Client: The target is a LysM peptidoglycan-binding domain-containing protein from Bartonella: MTRGYVLVSGDTLDSVAKRYNLSVEGLRRLNQDRFFKNGFDKVTVGDTVYVPLSPVSDDMAHYLETGSSQDS

The starting antibody Fv, numbered sequentially along each chain, is: VH: EVQLVESGGGLVQPDGSLRLSCAVSGYSDDDDYAMNWIRQTPGKGLEWVASVEPDGTTSYNPSVKGRITISRDGSKNTFYLQMNSLRAEDTAVYYCAKFDFEGDAIMLSVWGQGTLVTVSS VL: DIQLTQSPSSLSASVGDRVTITCRASKSYSLFNINDLNWYQQKPGRAPKLLIYAASNLQSGVPSRFSGSGSGTHFTLTISSLQPEDFATYYCQQAYKKILTFGQGTKVEIK

This is the structural model for those sequences.
């Protein structure tokens, strides 16, 4: 489950991703089904990204970062 | 202000190859954006072919996957459509078209004038 | 995949007529509550021109006789009083999961 989050002053992709226990690559994968004006890496204040409803589990964070589930 | 000009169209034999170009002008060197190729035939109307995003991610219509490659040069001034194993149904006018955004809304507001590709039968 | 079906495929009308064109999507789709359905006009030998974006927003420079409405799977383009320069083919378009789909077009001809 995801929701739209509008970036505010002081946000970075890293700070937003960490809020939900994600890497930036994990956040990118949550947003892979949409276009961005200047690309995902250049989102700025006022842009909207999908975020999880709450911080994800460590297993989910690993899956979103790598695209695979691993028993380790 | 932003202008798009396609080139590289022409007559080609079946199974042949052709590379189309889309030259972009009227924008800052710091701008990144997604570019699209759209094709049109009198009988089938407008059909999306491919998109390339600023980060290099590509998307393709399933009908052309494996035969067509979209790319851009390192200078960001030119976008390409490499077309291989061409078939009669690839005969069309090919447009490049740039996404524009109003907030989260997305639309194709800047189009080139098109370049004709004819695949002889 | 979303399929877009326009109705009618063609029509004949006189200057001054009110014209309504429909676009039906095979699925409902929105991005952040935006119905990202666009309308384009195309005249012979010319590239398409954007008229309406996000279902109902008039693009800058487009005459106010053009309007759009709809949500979910049902969308309309209306020309309130047809002018000679409005004889063209009209297309709806939507993007779903980075797949762009166009309607088959509606040709508006002079009666």
């Amino acid at each position: 489950m995801t929701r739209g989050y509008v970036l505010v002053s002081g946000d970075t992709l890293d700070s937003v991703a960490k809020r939900y226990n994600l890497s930036v690559e994990g956040l990118r994968r949550l947003n892979q089904d949409r276009f961005f004006k200047n690309g995902f890496d250049k989102v700025t204040v006022g842009d909207t990204v999908y975020v999880p409803l709450s911080p994800v589990s460590d297993d989910m964070a690993h899956y979103l970062e790598t695209g695979s589930s691993q028993d380790s | 202000e932003v202008q798009l000009v396609e080139s590289g169209g022409g007559l080609v034999q079946p199974d042949g190859s052709l590379r189309l170009s889309c030259a972009v002008s009227g924008y800052s060197d710091d701008d990144d954006y997604a570019m699209n190729w759209i094709r049109q035939t009198p009988g089938k109307g407008l059909e999306w072919v491919a998109s390339v995003e600023p980060d290099g991610t590509t998307s393709y219509n399933p009908s052309v996957k494996g035969r067509i490659t979209i790319s851009r040069d390192g200078s960001k001034n030119t976008f390409y459509l490499q077309m291989n194993s061409l078939r009669a149904e690839d005969t069309a006018v090919y447009y490049c078209a740039k996404f524009d955004f109003e907030g989260d809304a997305i639309m194709l507001s800047v189009w080139g004038q098109g370049t004709l590709v004819t695949v002889s039968s | 995949d979303i399929q877009l079906t326009q109705s009618p495929s063609s029509l004949s009308a006189s200057v001054g007529d009110r014209v309504t064109i429909t676009c039906r999507a095979s699925k409902s789709y929105s991005l952040f509550n935006i119905n990202d359905l666009n309308w384009y006009q195309q005249k012979p030998g010319r590239a398409p021109k954007l008229l309406i974006y996000a279902a109902s927003n008039l693009q800058s420079g487009v005459p106010s006789r053009f309007s759009g409405s709809g949500s979910g799977t049902h969308f309309t383009l209306t020309i309130s009083s047809l002018q000679p320069e409005d004889f063209a083919t009209y297309y709806c378009q939507q993007a779903y999961k980075k797949i762009l789909t166009f309607g088959q077009g509606t040709k508006v001809e002079i009666k």

Consultant: All structures and binding effects here are computed, not measured.

Client: For the first trial, rate VH serine 51 to isoleucine with VH glutamate 53 to tyrosine.

Consultant: Very harmful to predicted binding. Both original residues lie against target Phe35. Larger side chains may crowd that ring, but the variant has no reliable placement on the target to show it. The starting sequence remains the working design.

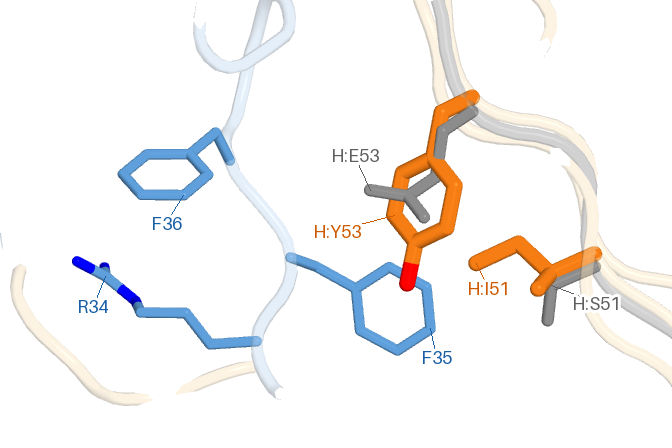
VH glutamate 53 to tyrosine and serine 51 to isoleucine are overlaid on the earlier pose near target Phe35, with old side chains gray, new ones orange and target residues blue. In every panel, a dashed line is a polar contact in that particular model; only those that persist from model to model count as bonds in the text.

Client: True or false: VH aspartate 104 to alanine, VL leucine 31 to glycine and VL lysine 97 to asparagine weaken binding.

Consultant: True, it is predicted to bind less well. VH Asp104 forms a salt bridge with target Arg34 and a hydrogen bond to Thr48. VL Leu31 touches target Arg34 and Tyr50, and VL Lys97 meets target Asp33. Shortening all three probably sacrifices contacts, though the new arrangement is uncertain.

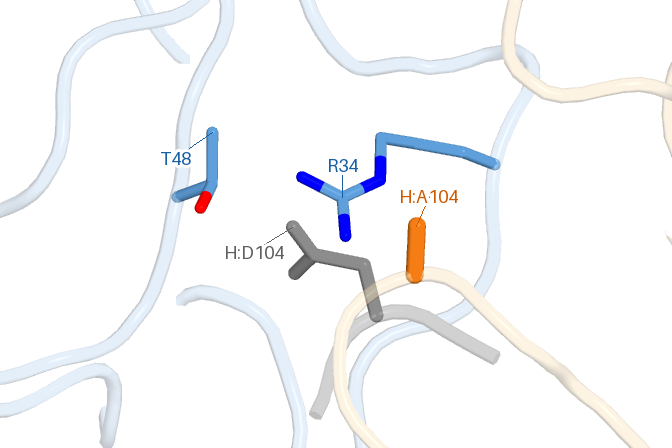
VH aspartate 104 to alanine is overlaid on the earlier pose beside target Arg34 and Thr48.

Client: Would VH alanine 34 to isoleucine, serine 59 to threonine and serine 109 to glycine be a gain or a loss?

Consultant: A predicted gain, so all three enter the working design. VH Ile34 reaches target Phe35, which alanine did not, while VH Phe101 loses contact with that ring. The other two positions have no steady contact before or after. The new hydrophobic packing may help, but this trial does not isolate it.

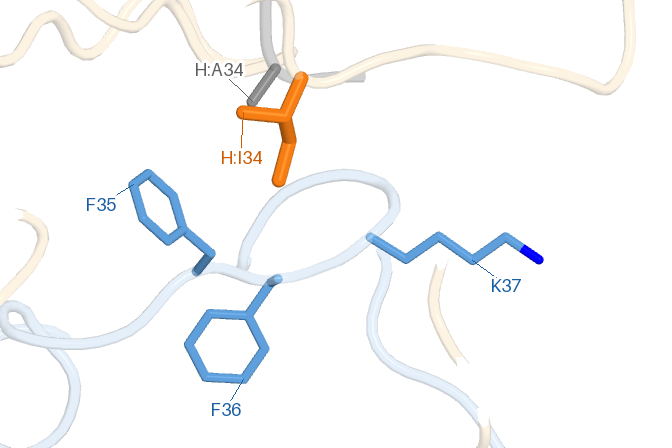
VH alanine 34 to isoleucine is shown with target Phe35, Phe36 and Lys37.

Client: Could you say whether VH glutamate 53 to serine with phenylalanine 101 to tyrosine is favourable?

Consultant: No, strongly unfavourable in the predictions. VH Glu53 rests on target Phe35, and VH Phe101 on target Phe36 and Lys37. Serine has less reach, and tyrosine adds a hydroxyl that may be hard to accommodate. Without a dependable pose, either could be responsible.

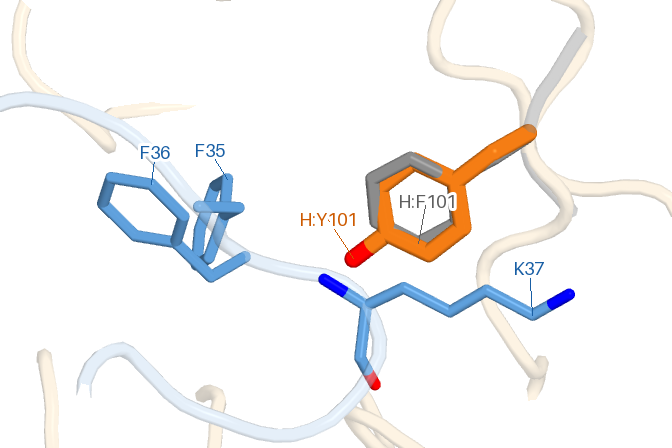
VH phenylalanine 101 to tyrosine is overlaid on the earlier pose near target Phe35, Phe36 and Lys37.

Client: Rate VH phenylalanine 99 to isoleucine with VL lysine 98 to histidine.

Consultant: Very harmful, most likely, and no convincing complex is predicted. VH Phe99 contacts target Phe35. VL Lys98 runs along target Asp33, Arg34 and Phe35 and hydrogen-bonds to the Gln32 backbone. Isoleucine gives up an aromatic face, and histidine probably cannot match lysine's flexible reach.

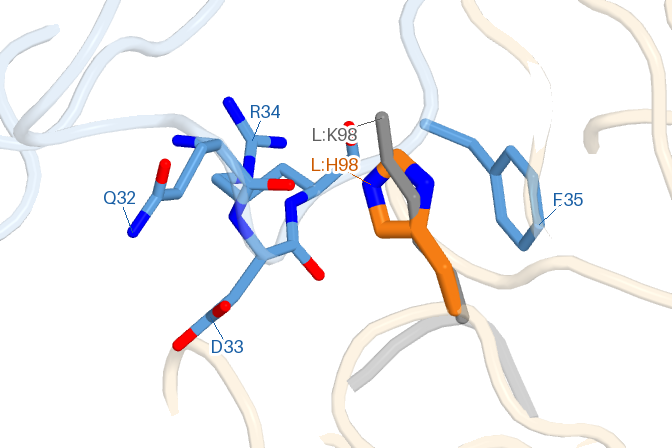
VL lysine 98 to histidine is shown with target Gln32 through Phe35.

Client: True or false: binding suffers with VH glutamate 53 to isoleucine, proline 54 to serine and phenylalanine 99 to aspartate, plus VL phenylalanine 32 to leucine.

Consultant: True, predicted binding falls sharply. In the working design, VH Glu53 and Phe99 meet target Phe35, VH Pro54 meets target Asn38, and VL Phe32 covers target Gly4, Arg34, Thr48 and Tyr50. Replacing a ring with a charge beside Phe35 could be costly, but the new contacts are unresolved.

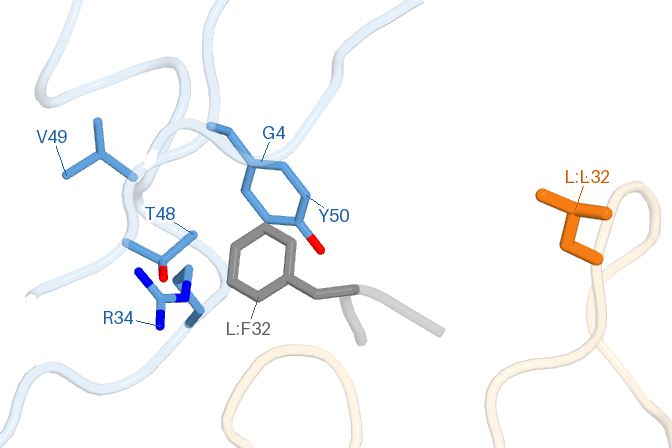
VL phenylalanine 32 to leucine is overlaid on the earlier pose near target Gly4, Arg34 and Thr48 through Tyr50.

Client: Would VH serine 51 to methionine and phenylalanine 101 to aspartate, with VL leucine 31 to methionine and lysine 98 to isoleucine, be a gain or a loss?

Consultant: A large predicted loss. All four originals touch the target: VH Ser51 at Phe35, VH Phe101 at Phe36 and Lys37, VL Leu31 at Tyr50, and VL Lys98 from Gln32 to Phe35. Losing a ring and a hydrogen-bond donor may matter, though no trustworthy pose emerges.

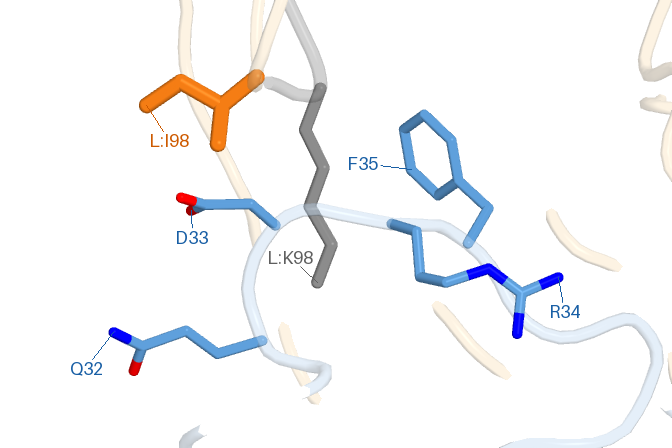
VL lysine 98 to isoleucine is overlaid on the earlier pose beside target Gln32 through Phe35.

Client: Is it favourable to combine VH isoleucine 34 to phenylalanine, glutamate 53 to valine and proline 54 to leucine with VL leucine 100 to isoleucine?

Consultant: No, it is predicted to be highly unfavourable. VH Ile34, VH Glu53 and VL Leu100 all border target Phe35, with VH Pro54 at target Asn38. These mutations may distort the pocket around Phe35, although the variant's placement is uncertain. Extra hydrophobicity alone seems insufficient.

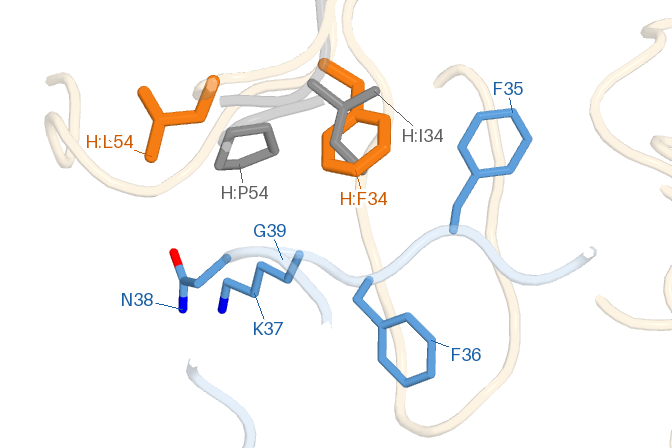
VH isoleucine 34 to phenylalanine and proline 54 to leucine are shown with target Phe35 through Gly39.

Client: Rate VH glutamate 102 to aspartate and aspartate 104 to asparagine, with VL asparagine 33 to glycine and alanine 95 to leucine.

Consultant: Beneficial, the predictions say, and the working design takes all four. VL Leu95 gains a contact with target Phe35, while VH Ile106 loses its packing there. VH Asn104 keeps the hydrogen bond to target Thr48 without the Arg34 salt bridge, so that charge pair appears dispensable here. VH 102 and VL 33 make no steady contact in either form. Leucine may fill the pocket better, but the credit belongs to the set.

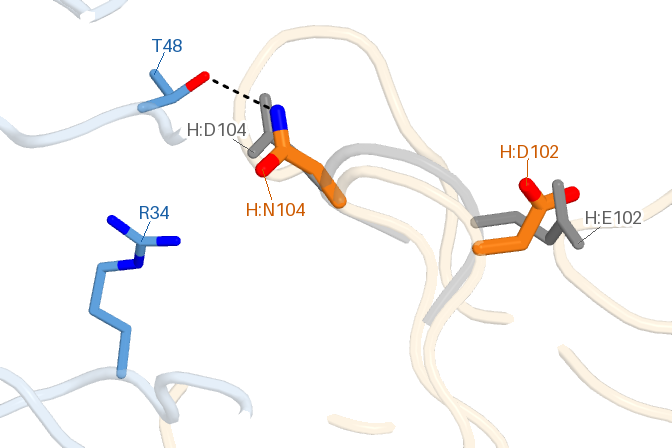
VH aspartate 104 to asparagine and glutamate 102 to aspartate are shown with target Arg34 and Thr48.

Client: True or false: VH tyrosine 33 to isoleucine with VL aspartate 36 to glutamine weakens binding.

Consultant: False; it is predicted to bind better, and both join the working design. Neither position steadily touches the target, before or after. Neighbouring VH Asp32 gains a backbone hydrogen bond to target Asn38, so the effect may be indirect, through loop shape.

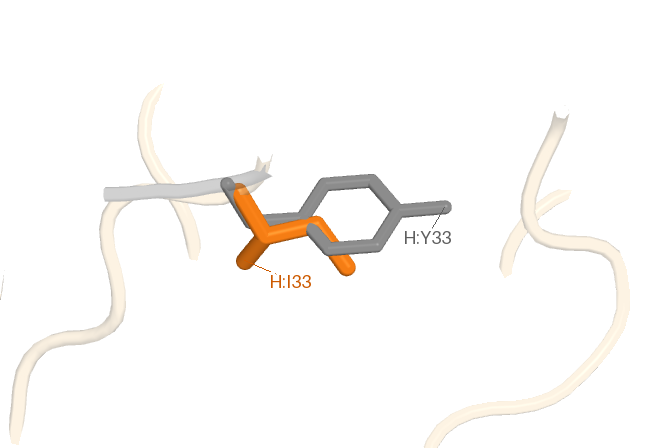
VH tyrosine 33 to isoleucine is shown with no target residue close enough to draw.

Client: Would VH asparagine 104 to valine, with VL leucine 31 to tyrosine and lysine 98 to tyrosine, be a gain or a loss?

Consultant: A large computed loss, with no reliable pose. Valine's side chain cannot replace the VH Asn104 hydrogen bond to target Thr48. The bulky tyrosines may also fit poorly where VL Leu31 meets target Arg34 and Tyr50, and where VL Lys98 reaches target Gln32.

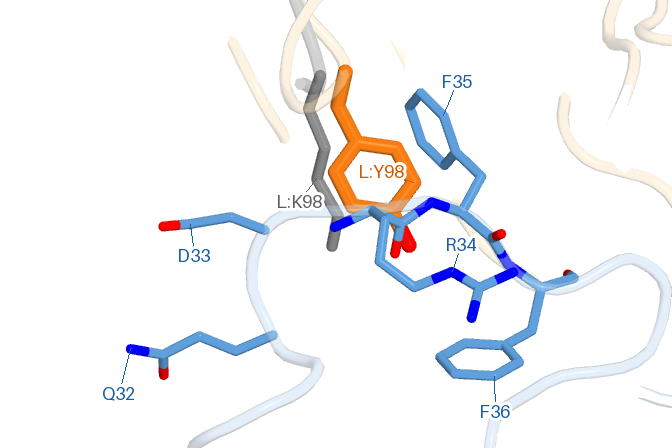
VL lysine 98 to tyrosine is overlaid on the earlier pose near target Gln32 through Phe36.

Client: Could you say whether VH aspartate 31 to asparagine and isoleucine 106 to threonine, with VL leucine 31 to tyrosine and lysine 98 to arginine, are favourable?

Consultant: No, predicted binding is far worse. VL Arg98 keeps lysine's packing, but its hydrogen bond moves from the backbone of target Gln32 to that of Arg34. VL Tyr31 retains target Arg34 but loses Tyr50, and VL Phe32 loses target Val49. The VH mutations shed only glancing contacts with target Lys37 and Phe35, which suggests the VL changes matter more.

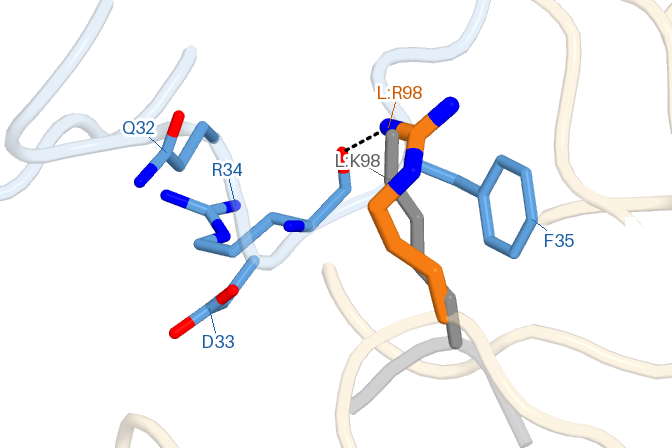
VL lysine 98 to arginine is shown with target Gln32 through Phe35.

Client: Rate VH aspartate 30 to asparagine with isoleucine 34 to alanine.

Consultant: Neutral in the predictions, so the working design stays. VH 30 loses a faint touch on target Asn38, VH 34 loses target Phe35, and VH Asp32 trades its hydrogen bond to Asn38 for packing. Ile34 therefore seems inessential at this stage, perhaps because VL Leu95 now also meets the ring.

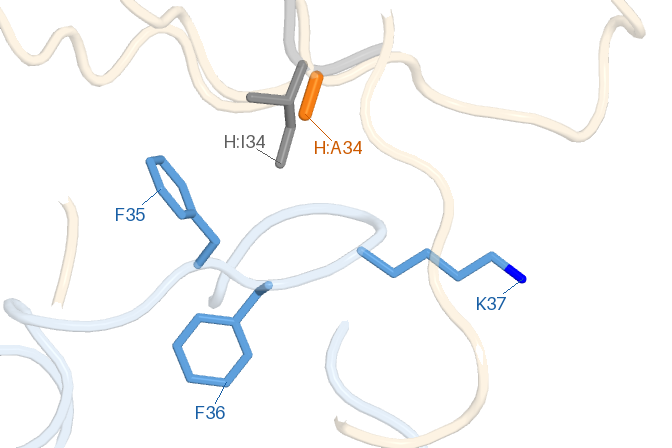
VH isoleucine 34 to alanine is shown with target Phe35, Phe36 and Lys37.

Client: True or false: VH aspartate 32 to isoleucine with VL leucine 31 to isoleucine reduces binding.

Consultant: True, it is expected to bind less well. VH Ile32 rests against target Asn38 but loses the hydrogen bond there and the salt bridge to Lys42. VL Ile31, branched closer to its backbone than leucine, only grazes target Arg34 and leaves Tyr50. The bond from VH Asn104 to target Thr48 also disappears.

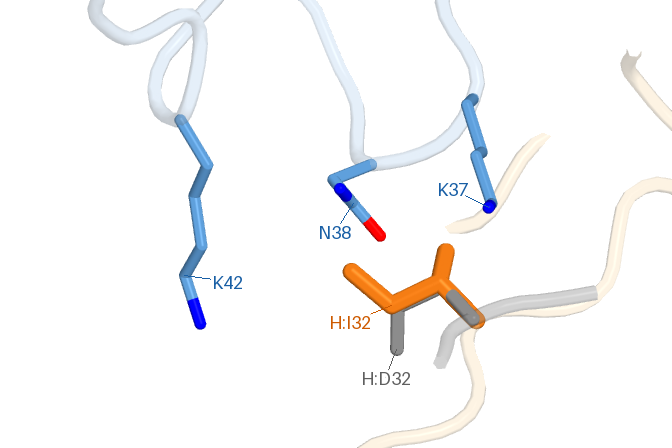
VH aspartate 32 to isoleucine is shown with target Lys37, Asn38 and Lys42.

Client: Would VH asparagine 104 to alanine with VL phenylalanine 32 to threonine be a gain or a loss?

Consultant: A large predicted loss. VH Ala104 cannot keep the hydrogen bond to target Thr48. VL Phe32 spans target Gly4, Arg34, Thr48, Val49 and Tyr50, whereas threonine packs only against Thr48. Its new backbone hydrogen bond to Tyr50 apparently does not compensate.

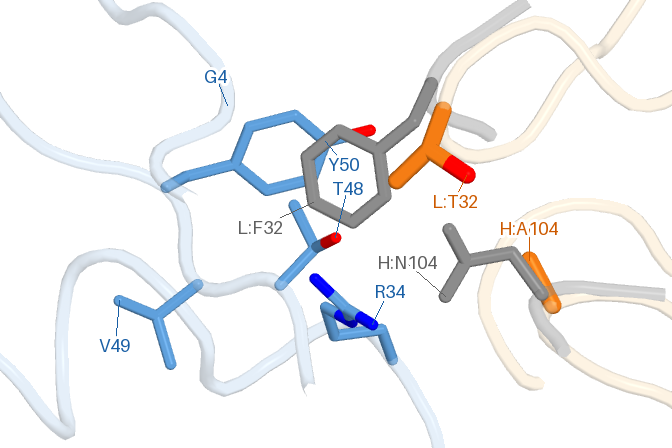
VL phenylalanine 32 to threonine and VH asparagine 104 to alanine are shown with target Gly4, Arg34 and Thr48 through Tyr50.

Client: Is VH aspartate 29 to valine with VL asparagine 57 to threonine favourable?

Consultant: Neither favourable nor harmful, as modelled, and the pair is not kept. Both positions lack steady target contacts before and after. VH Asp32 again swaps its hydrogen bond to target Asn38 for packing, suggesting that bond is not critical.

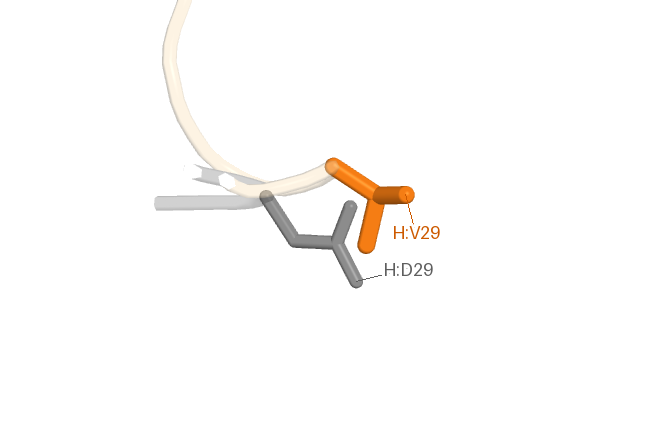
VH aspartate 29 to valine is shown with no target residue near enough to draw.

Client: Rate VH aspartate 30 to glutamate, aspartate 32 to glutamate and phenylalanine 101 to valine, with VL leucine 31 to glycine.

Consultant: Very harmful to predicted binding. VH Glu30 still brushes target Asn38, and VH Glu32 preserves the bonds to target Asn38 and Lys42. However, VH Val101 loses target Phe35 and Phe36, keeping only Lys37, and VL Gly31 loses target Arg34 and scarcely reaches Tyr50. Lost packing is the likelier cause.

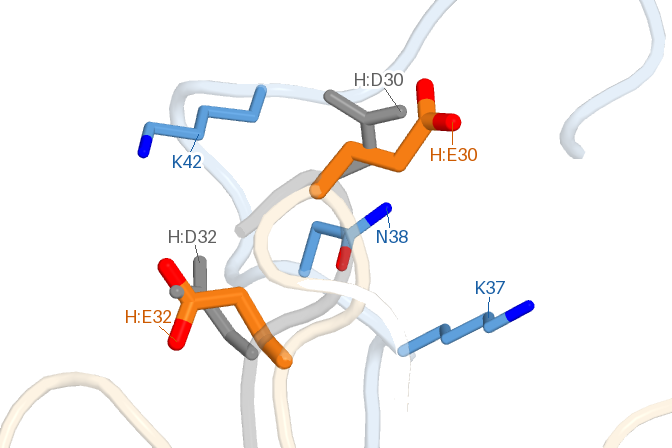
VH aspartate 32 to glutamate and aspartate 30 to glutamate are shown with target Lys37, Asn38 and Lys42.

Client: Which design is best overall?

Consultant: The working design from the tenth trial, predicted to bind far better than the start, with a confidently modelled interface. It carries VH Ile33, Ile34, Thr59, Asp102, Asn104 and Gly109, and VL Gly33, Gln36 and Leu95: VH: EVQLVESGGGLVQPDGSLRLSCAVSGYSDDDDIIMNWIRQTPGKGLEWVASVEPDGTTTYNPSVKGRITISRDGSKNTFYLQMNSLRAEDTAVYYCAKFDFDGNAIMLGVWGQGTLVTVSS VL: DIQLTQSPSSLSASVGDRVTITCRASKSYSLFGINQLNWYQQKPGRAPKLLIYAASNLQSGVPSRFSGSGSGTHFTLTISSLQPEDFATYYCQQLYKKILTFGQGTKVEIK

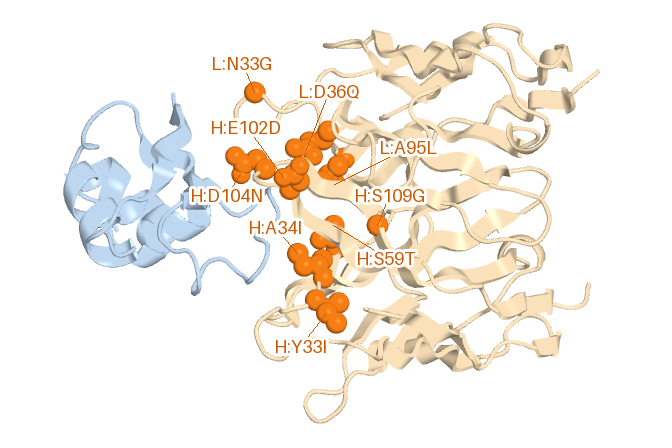
The final complex shows the target in pale blue, the binder in pale orange and side chains changed from the start as orange spheres.

Client: What does this target want from a binder?

Consultant: The predictions favour a snug, largely hydrophobic pocket around target Phe35. It has aromatic VH Phe99 and Phe101, aliphatic VL Leu95 and the apparently optional VH Ile34, with small VH Ser51 and longer Glu53 alongside. They also favour the broad ring of VL Phe32 across target Thr48 to Tyr50, with VL Leu31 against target Arg34 and Tyr50.

The preferred polar partners are lysine at VL 98 for the target's Gln32 backbone, VL Lys97 beside target Asp33, an acid at VH 32 for target Lys42, and a hydrogen-bonding side chain at VH 104 for target Thr48.

The predictions disfavour shrinking those aromatics, enlarging VH Ser51, or replacing VH Glu53, VL Leu31 or VL Lys98, even conservatively at the two VL positions. Since every trial combines mutations, each single-position preference remains an inference.